# Designing a nanobody against an ASCH domain-containing protein

The target is an ASCH domain-containing protein from Microterricola. Its binding site spans helices, strands and loops, and combines a strongly acidic stretch with nonpolar side chains and exposed backbone. The binder is a 116-residue nanobody (VHH).

Target sequence: MSFPTVDGLRTMELGHPGSSRTFLNDCVLNGTKRATAGLLSEYVDEGEPWEHVGERMVLVDDDTQPLGTIEITRVEETTFAEVTWEFAAAEGEGYADLAEWRSTHVEFWARSGDTVTDDTPVLCIYFDLISRGGVLHPAG

Starting binder: EVQLVESGGGLVQAGGSLGLSCSASGLSSRFNTLGWYRQAPGKQREFVARISRILRTKYADTVKGRFTISRDNAKNTVYLQMNSLKPEDTAVYYCSSRGRWSGPYWGQGTLVTVSS

Structure prediction before any mutation:
């Protein structure tokens, strides 16, 4: 794995460092955030495999301290235009509608130099929090 | 602790060249995608270039053909070669590091001044 790991599990590093990440981490830890989206181009550019159902990942803070363990429950490739309200709501970030989800994500990815269009491939990742605190490795 | 330390900034005449470097240290998880951003006085910080661990690059349109990003994975160092500099390239240049769902971590910045 070339993506970051803690105890052999890939990490979940959300949003911008600081108060934004704290907010998003709190949403995961309280159970309201159960999804996140990435650009498929980022996986290709980094040479990294997609997340897979049953994969466990470590939620971390700015100091890479483990806050909890999540488990991937669903992985969907779609286009930016076809992202559903089901997914946007599962992100648990308080979006009022799909238009807000879209504008927020266009801005987020533009800050990294990515221009998103309707046809841009997106990987929609769903997960559940399975423990708080340290790392809980998969059984076997 | 992730640390990004820029160097190489300075004063240069329009049409000149300047090379920037950035040393990254700390947990390796922060160094998947390295890049450069810049902030001119009174403007928002803007993307300049990025380079992945497998050396795939992207550039802002305003710098394509003039700037070249490169990295040395063994040294965890990213470079920005800036050629054909213009006064509008004057800015504080920030090294960055990010993962796939993360916004960037920033270095302290290095000032580049391009005189006309």
């Amino acid at each position: 794995m070339s993506f970051p790991t803690v105890d052999g599990l890939r990490t979940m590093e959300l949003g911008h460092p600081g108060s934004s990440r704290t907010f998003l981490n709190d949403c995961v830890l309280n159970g309201t955030k159960r999804a996140t989206a990435g650009l498929l181009s980022e996986y290709v550019d980094e040479g990294e495999p997609w997340e897979h159902v049953g994969e466990r990942m470590v939620l971390v803070d700015d100091d890479t301290q483990p806050l909890g363990t999540i488990e991937i429950t669903r992985v969907e490739e779609t286009t930016f235009a076809e992202v559903t309200w089901e997914f946007a709501a599962a992100e648990g970030e308080g979006y009022a509608d799909l238009a807000e989800w879209r504008s927020t994500h266009v801005e987020f990815w533009a800050r990294s130099g990515d221009t998103v269009t309707d046809d841009t491939p997106v990987l929609c990742i769903y997960f559940d929090l399975i423990s708080r605190g340290g790392v809980l490795h998969p059984a076997g | 602790e992730v640390q990004l330390v820029e160097s190489g900034g300075g004063l240069v005449q329009a049409g000149g060249s300047l090379g920037l470097s950035c040393s990254a240290s700390g947990l390796s998880s922060r160094f998947n995608t390295l890049g450069w951003y810049r902030q001119a006085p009174g403007k928002q910080r803007e993307f300049v270039a990025r380079i992945s661990r497998i050396l795939r690059t992207k550039y802002a349109d305003t710098v394509k053909g003039r700037f070249t990003i490169s990295r040395d994975n063994a040294k965890n160092t990213v470079y920005l070669q800036m050629n054909s500099l213009k006064p509008e390239d004057t800015a504080v240049y920030y090294c960055s590091s990010r993962g796939r769902w993360s916004g960037p971590y920033w270095g302290q910045g290095t000032l580049v001044t391009v005189s006309s």

Every structure and outcome here is a computer prediction, with nothing measured at the bench. Numbering runs sequentially along each chain and follows no antibody scheme. Residues belong to the binder unless marked as the target's.

At the start, the binder's CDR2 loop faces target Asp45, Glu46 and Glu48, while CDR1 lies near target Phe3 and Thr64. CDR3 reaches from target Glu42 and Glu51 to the loop around target Gly15. Each mutant is made from, and compared with, the best design so far, called the parent.

## CDR2 and the acidic stretch

Q: What is your verdict on R53Y: a help, a hindrance, or neither for predicted binding?

A: A hindrance. Arg53 forms a salt bridge with target Glu48, whereas tyrosine finds no lasting contact. The likely cost is the loss of a positive charge beside an acidic surface. Arg53 stays.

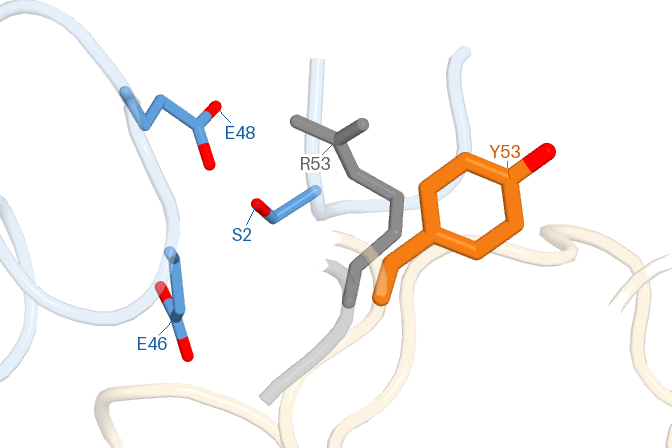
R53Y is shown with the old side chain in gray, the new one in orange, and target Ser2, Glu46 and Glu48 in blue. Dashes in these pictures mark polar contacts in a single prediction; the text goes by what most predictions agree on, which may be fewer bonds.

Q: Would you classify I54T as affinity-enhancing, affinity-reducing or neutral?

A: It is predicted to be affinity-enhancing. Ile54 rests against target Asp45 and Glu46. Threonine still touches that glutamate and adds a hydrogen bond to the backbone of target Asp45, so a small polar side chain seems to suit this spot better than a hydrocarbon.

Elsewhere, Ser28 gains contacts with target Glu13 and Thr64, while Arg50 and Lys58 lose salt bridges to target Asp45 and Asp114, respectively. I54T is carried forward.

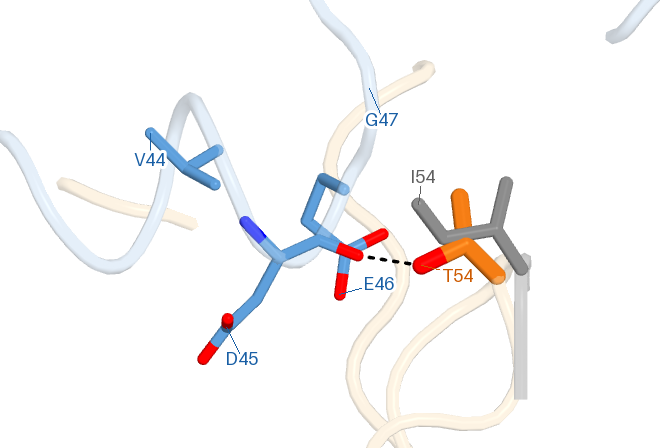
I54T is shown with target Val44, Asp45, Glu46 and Gly47.

## CDR3 beside the target's histidine loop

Q: Would P104V strengthen the binder's grip on the target?

A: No, it weakens the modelled grip. Pro104 only grazes target His16 and Pro17. With valine, the binder's backbone forms a hydrogen bond to target His16, so the contacts alone do not explain the decline. Perhaps valine gives up proline's rigidity without adding useful packing. The parent keeps Pro104.

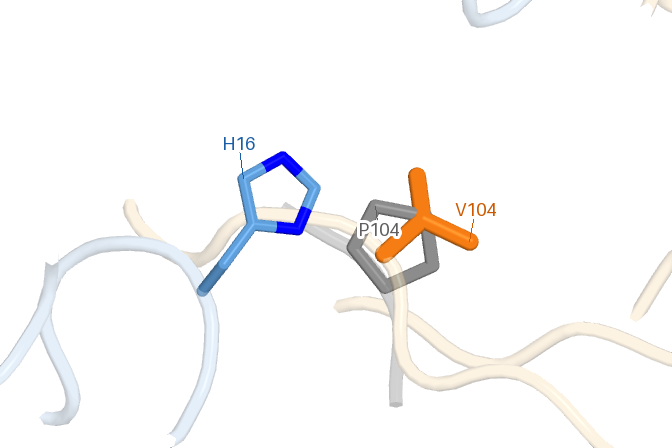
P104V is shown beside target His16.

## CDR1 and the target's N-terminal region

Q: Assume S29F is introduced. Is binding predicted to drop?

A: Yes, it is predicted to drop steeply. Ser29 sits in light contact with target Phe3, Pro4, Thr11 and Glu13. The mutant cannot be placed reliably on the target, so its contacts are unknown. A bulky, nonpolar ring may crowd this spot or distort CDR1. Ser29 stays.

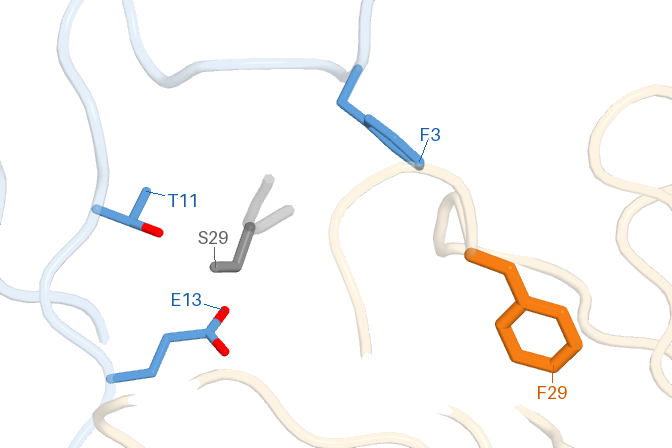
The S29F mutant is laid onto the parent's pose, with target Phe3, Thr11 and Glu13.

Q: How does binding shift, if at all, with F31Y?

A: Predicted binding shifts downward. Phe31 packs against target Glu42, Tyr43, Glu46 and Glu48. Tyrosine keeps only the last two of these and forms a hydrogen bond to target Arg10, while the backbone of neighboring Asn32 loses its bond to target Glu46. The added hydroxyl may pull the ring out of a better packing position. Phe31 is retained.

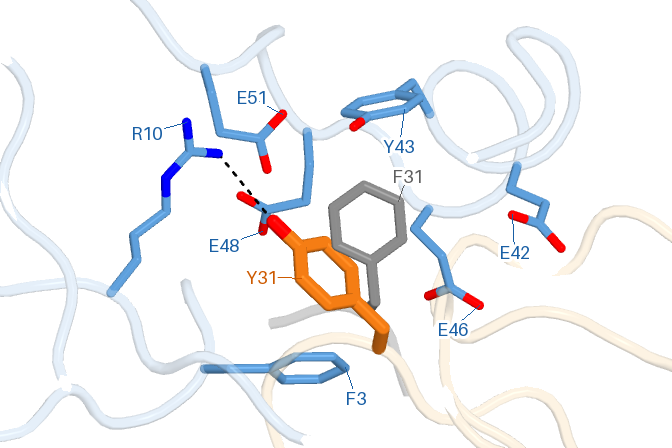
F31Y is shown among target Phe3, Arg10, Glu42, Tyr43, Glu46, Glu48 and Glu51.

Q: Is L27A a help, a hindrance, or neither?

A: Neither, according to the prediction. Leu27 only brushes target Pro4, and alanine has no persistent contact. Arg30 and Phe31 lose some packing, apparently at little cost. The leucine seems peripheral to the interface, and the parent is unchanged.

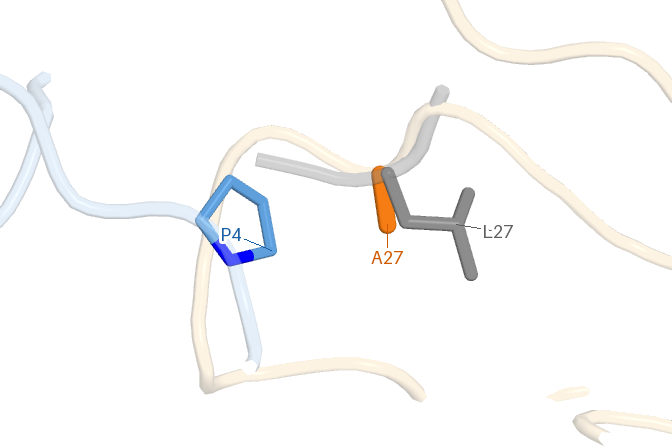
L27A is shown near target Pro4.

Q: Does S29L count as affinity-enhancing, affinity-reducing or neutral?

A: It is computed to be strongly affinity-reducing. Leucine loses serine's light contacts and makes no stable ones of its own. Next door, Ser28 loses its hydrogen bond to target Glu13 and its packing against target Thr64, and new salt bridges elsewhere do not compensate. Together with S29F, this suggests that the loop cannot accommodate a large hydrophobic residue here. Ser29 stays.

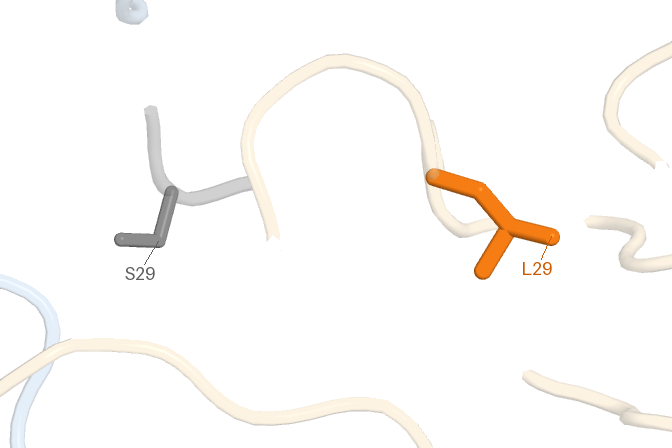
For S29L, the parent is laid onto the mutant's pose, with no target residue close enough to draw.

Q: Would G26A tighten the binder's hold?

A: No, predicted binding stays roughly where it was. Gly26 skims target Thr64, and alanine makes no lasting contact. An extra methyl group at this edge appears to matter little, and the mutation is not kept.

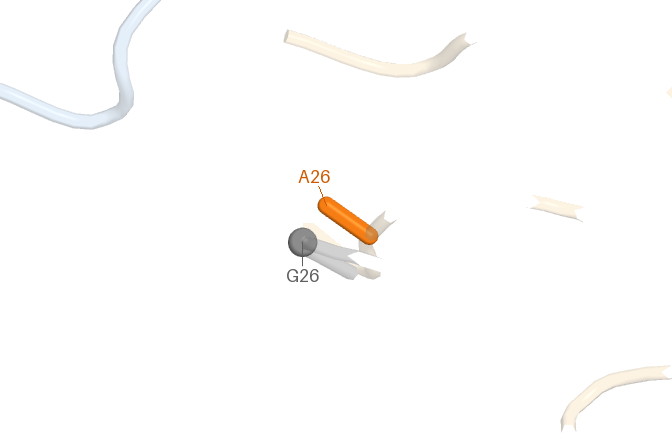
G26A is shown with no target residue near enough to draw.

## CDR3 and CDR2 along the acidic surface

Q: Suppose G99R is introduced. Is binding predicted to fall?

A: No, it is predicted to rise. Gly99 has no stable contact with the target. Arginine reaches out to pack against target Pro4 and Glu46 and forms a salt bridge with target Glu48. Its length and positive charge plausibly let an idle position engage the acidic patch.

CDR1 contacts change too: Phe31 now packs against target Ser2, Phe3 and Pro4, and Arg30 gives up its own salt bridge to target Glu48. G99R joins I54T in the parent.

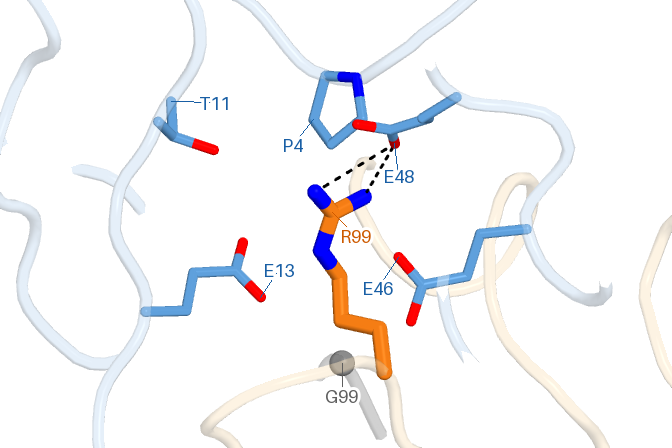
G99R is shown with target Pro4, Thr11, Glu13, Glu46 and Glu48.

Q: Which way, if any, does S52H shift binding?

A: Downward, in the model. Both residues pack against target Asp45, but serine forms a hydrogen bond to its backbone, whereas histidine bonds to its side chain. Arg53 also loses a hydrogen bond to target Ser2, and Arg56 its packing against target Val44. The larger ring may nudge CDR2 out of place, outweighing new contacts made by Arg99. Ser52 remains.

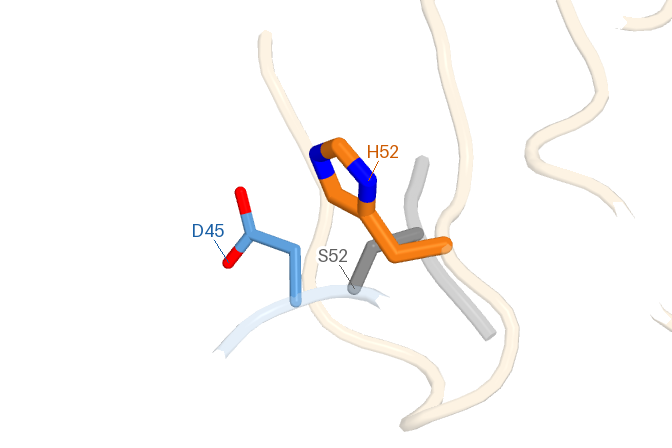
S52H is shown beside target Asp45.

Q: What is your verdict on R56K: help, hindrance, or neither?

A: Neither, as predicted binding hardly changes. Arg56 packs against target Val44 and forms a salt bridge with target Asp45, which lysine merely grazes. Even a well-matched charge pair can evidently contribute little. The parent keeps Arg56.

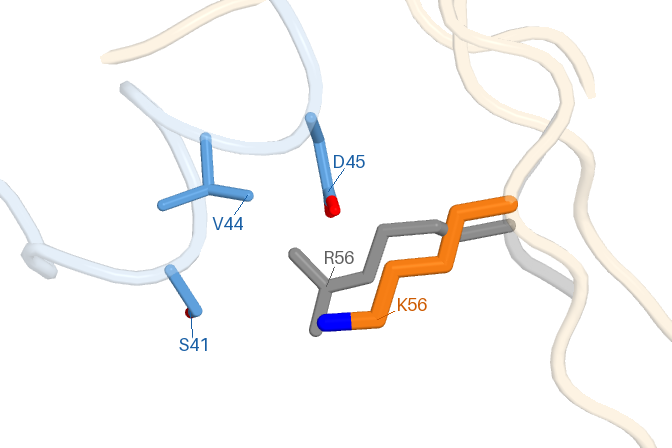
R56K is shown with target Ser41, Val44 and Asp45.

Q: How would you classify R98K: affinity-enhancing, affinity-reducing or neutral?

A: It is predicted to be neutral. Lysine preserves arginine's salt bridge with target Glu42 and its packing against target Ser112, losing only the hydrogen bond to that serine. The shared positive charge may be what counts. Arg98 stays.

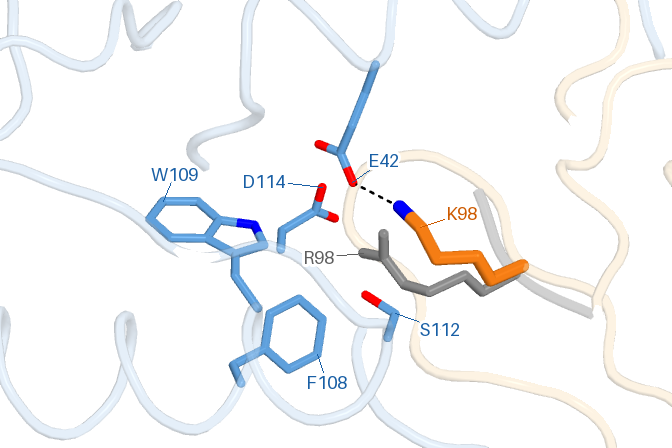
R98K is shown with target Glu42, Phe108, Trp109, Ser112 and Asp114.

Q: Would R56M strengthen the grip on the target?

A: No, the computed grip is about the same. Methionine removes the charge, loses the packing against target Val44 and only brushes target Asp45. As with R56K, the salt bridge looks dispensable, perhaps because water competes for the charges. The parent is unchanged.

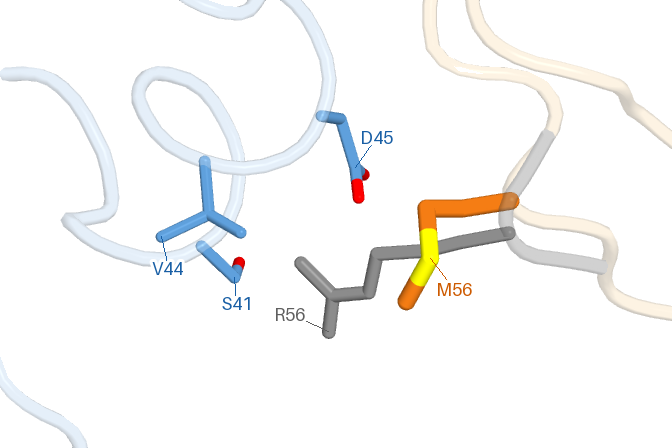
R56M is shown with target Ser41, Val44 and Asp45.

## CDR3 between the histidine loop and a target helix

Q: Assume Y105L is made. Is binding predicted to drop?

A: No, it is predicted to stay level. Tyr105 lies against target Pro17 and forms a hydrogen bond to target Arg21. Leucine keeps only the proline contact, which suggests that nonpolar packing is enough here. The mutation is not carried forward.

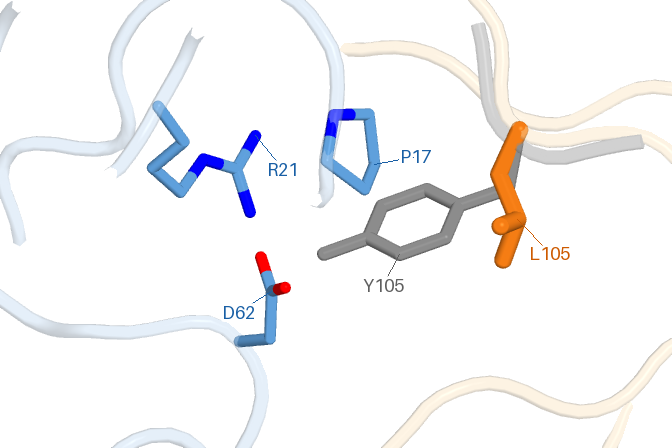
Y105L is shown with target Pro17, Arg21 and Asp62.

Q: How does binding shift, if at all, with G103S?

A: It shows no real shift in the prediction. Both residues make a backbone-to-backbone hydrogen bond with target Gly15, an interaction that needs no side chain. Serine adds packing against target His16 without evident benefit. Gly103 stays.

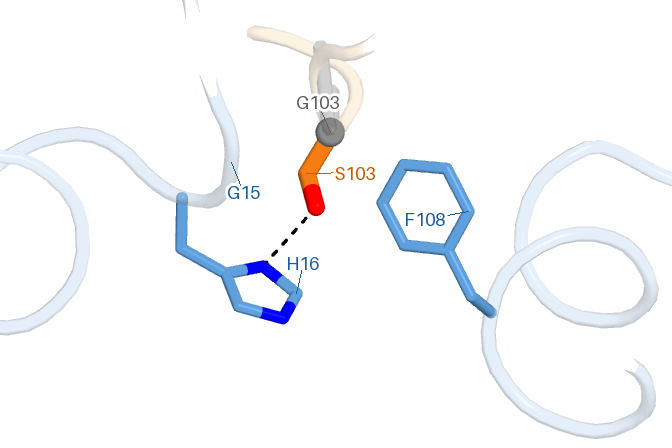
G103S is shown with target Gly15, His16 and Phe108.

Q: Is P104F a help, a hindrance, or neither for binding?

A: A predicted help. In place of proline's glancing contacts, Phe104 forms a hydrogen bond from its backbone to target His16 and packs against target Arg111 and Ser112, although Tyr37 and Arg98 lose contacts with that serine.

Valine makes the same backbone bond yet fares worse than proline, so the gain probably comes from the aromatic ring reaching the target helix. P104F is added to the parent.

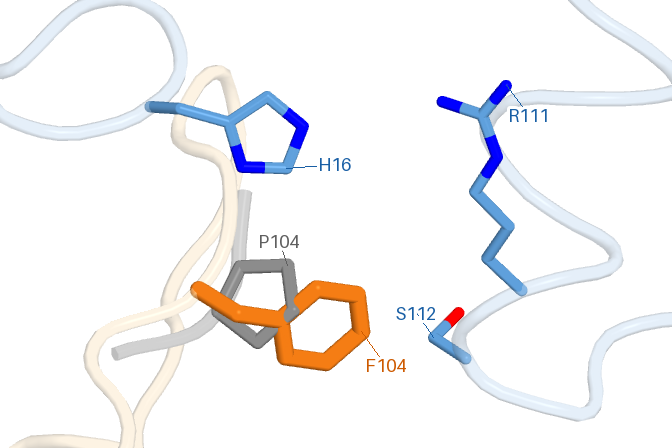
P104F is shown with target His16, Arg111 and Ser112.

Q: Is S102K affinity-enhancing, affinity-reducing or neutral?

A: It is predicted to reduce affinity sharply. Ser102 lightly touches target Glu13, Leu14, Gly15, Arg21 and Phe108, while lysine grazes only target Gly15 and Phe108. Arg99 also loses a salt bridge with target Glu46, and Phe104 its packing against target Arg111. A long, positive side chain near target Arg21 may unsettle CDR3 through crowding or repulsion. Ser102 stays.

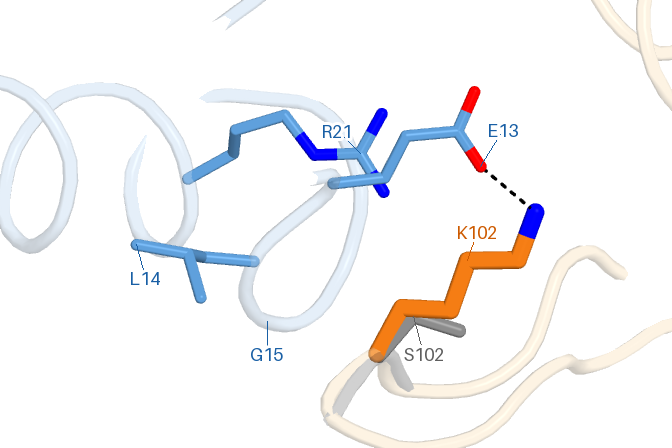
S102K is shown with target Glu13, Leu14, Gly15 and Arg21.

## The whole interface

The best design carries I54T, G99R and P104F. It is predicted to bind far better than the starting nanobody, and its interface is modelled with confidence.

Final binder: EVQLVESGGGLVQAGGSLGLSCSASGLSSRFNTLGWYRQAPGKQREFVARISRTLRTKYADTVKGRFTISRDNAKNTVYLQMNSLKPEDTAVYYCSSRRRWSGFYWGQGTLVTVSS

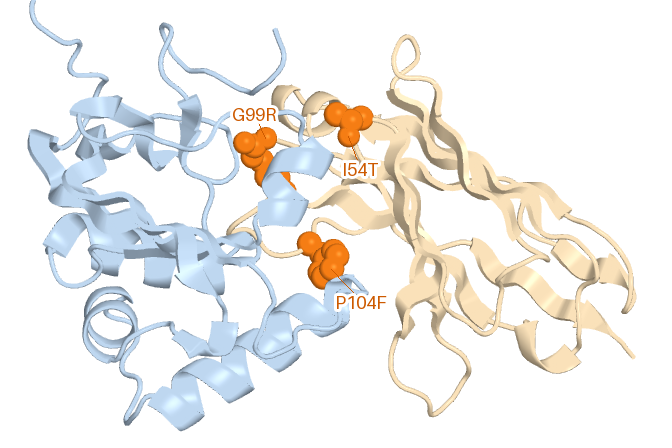
The final complex is shown with the target in pale blue, the binder in pale orange, and the side chains that differ from the start as orange spheres.

The predictions favor long, positive side chains where CDR3 meets the acidic surface: Arg98 pairs with target Glu42, and Arg99 and Arg100 with target Glu46 and Glu48. Lysine serves about as well at position 98. They also favor an aromatic ring at 104 and small hydroxyl-bearing residues at 52 and 54, which bond to the backbone around target Asp45. Phenylalanine is preferred to tyrosine at 31.

Trp101 packs against target Met12, Thr36 and Met57, while Tyr37, Phe47, Arg50 and Lys58 meet the stretch from target Arg111 to Asp114. The importance of these residues, like that of Arg100, is inferred from contacts alone. Positions 26, 27, 56, 103 and 105 tolerate the substitutions tried.

The predictions disfavor tyrosine in place of Arg53, histidine at 52 and valine at 104. Above all, they favor keeping the small serines at 29 and 102, avoiding bulky hydrophobic residues at the first and lysine at the second.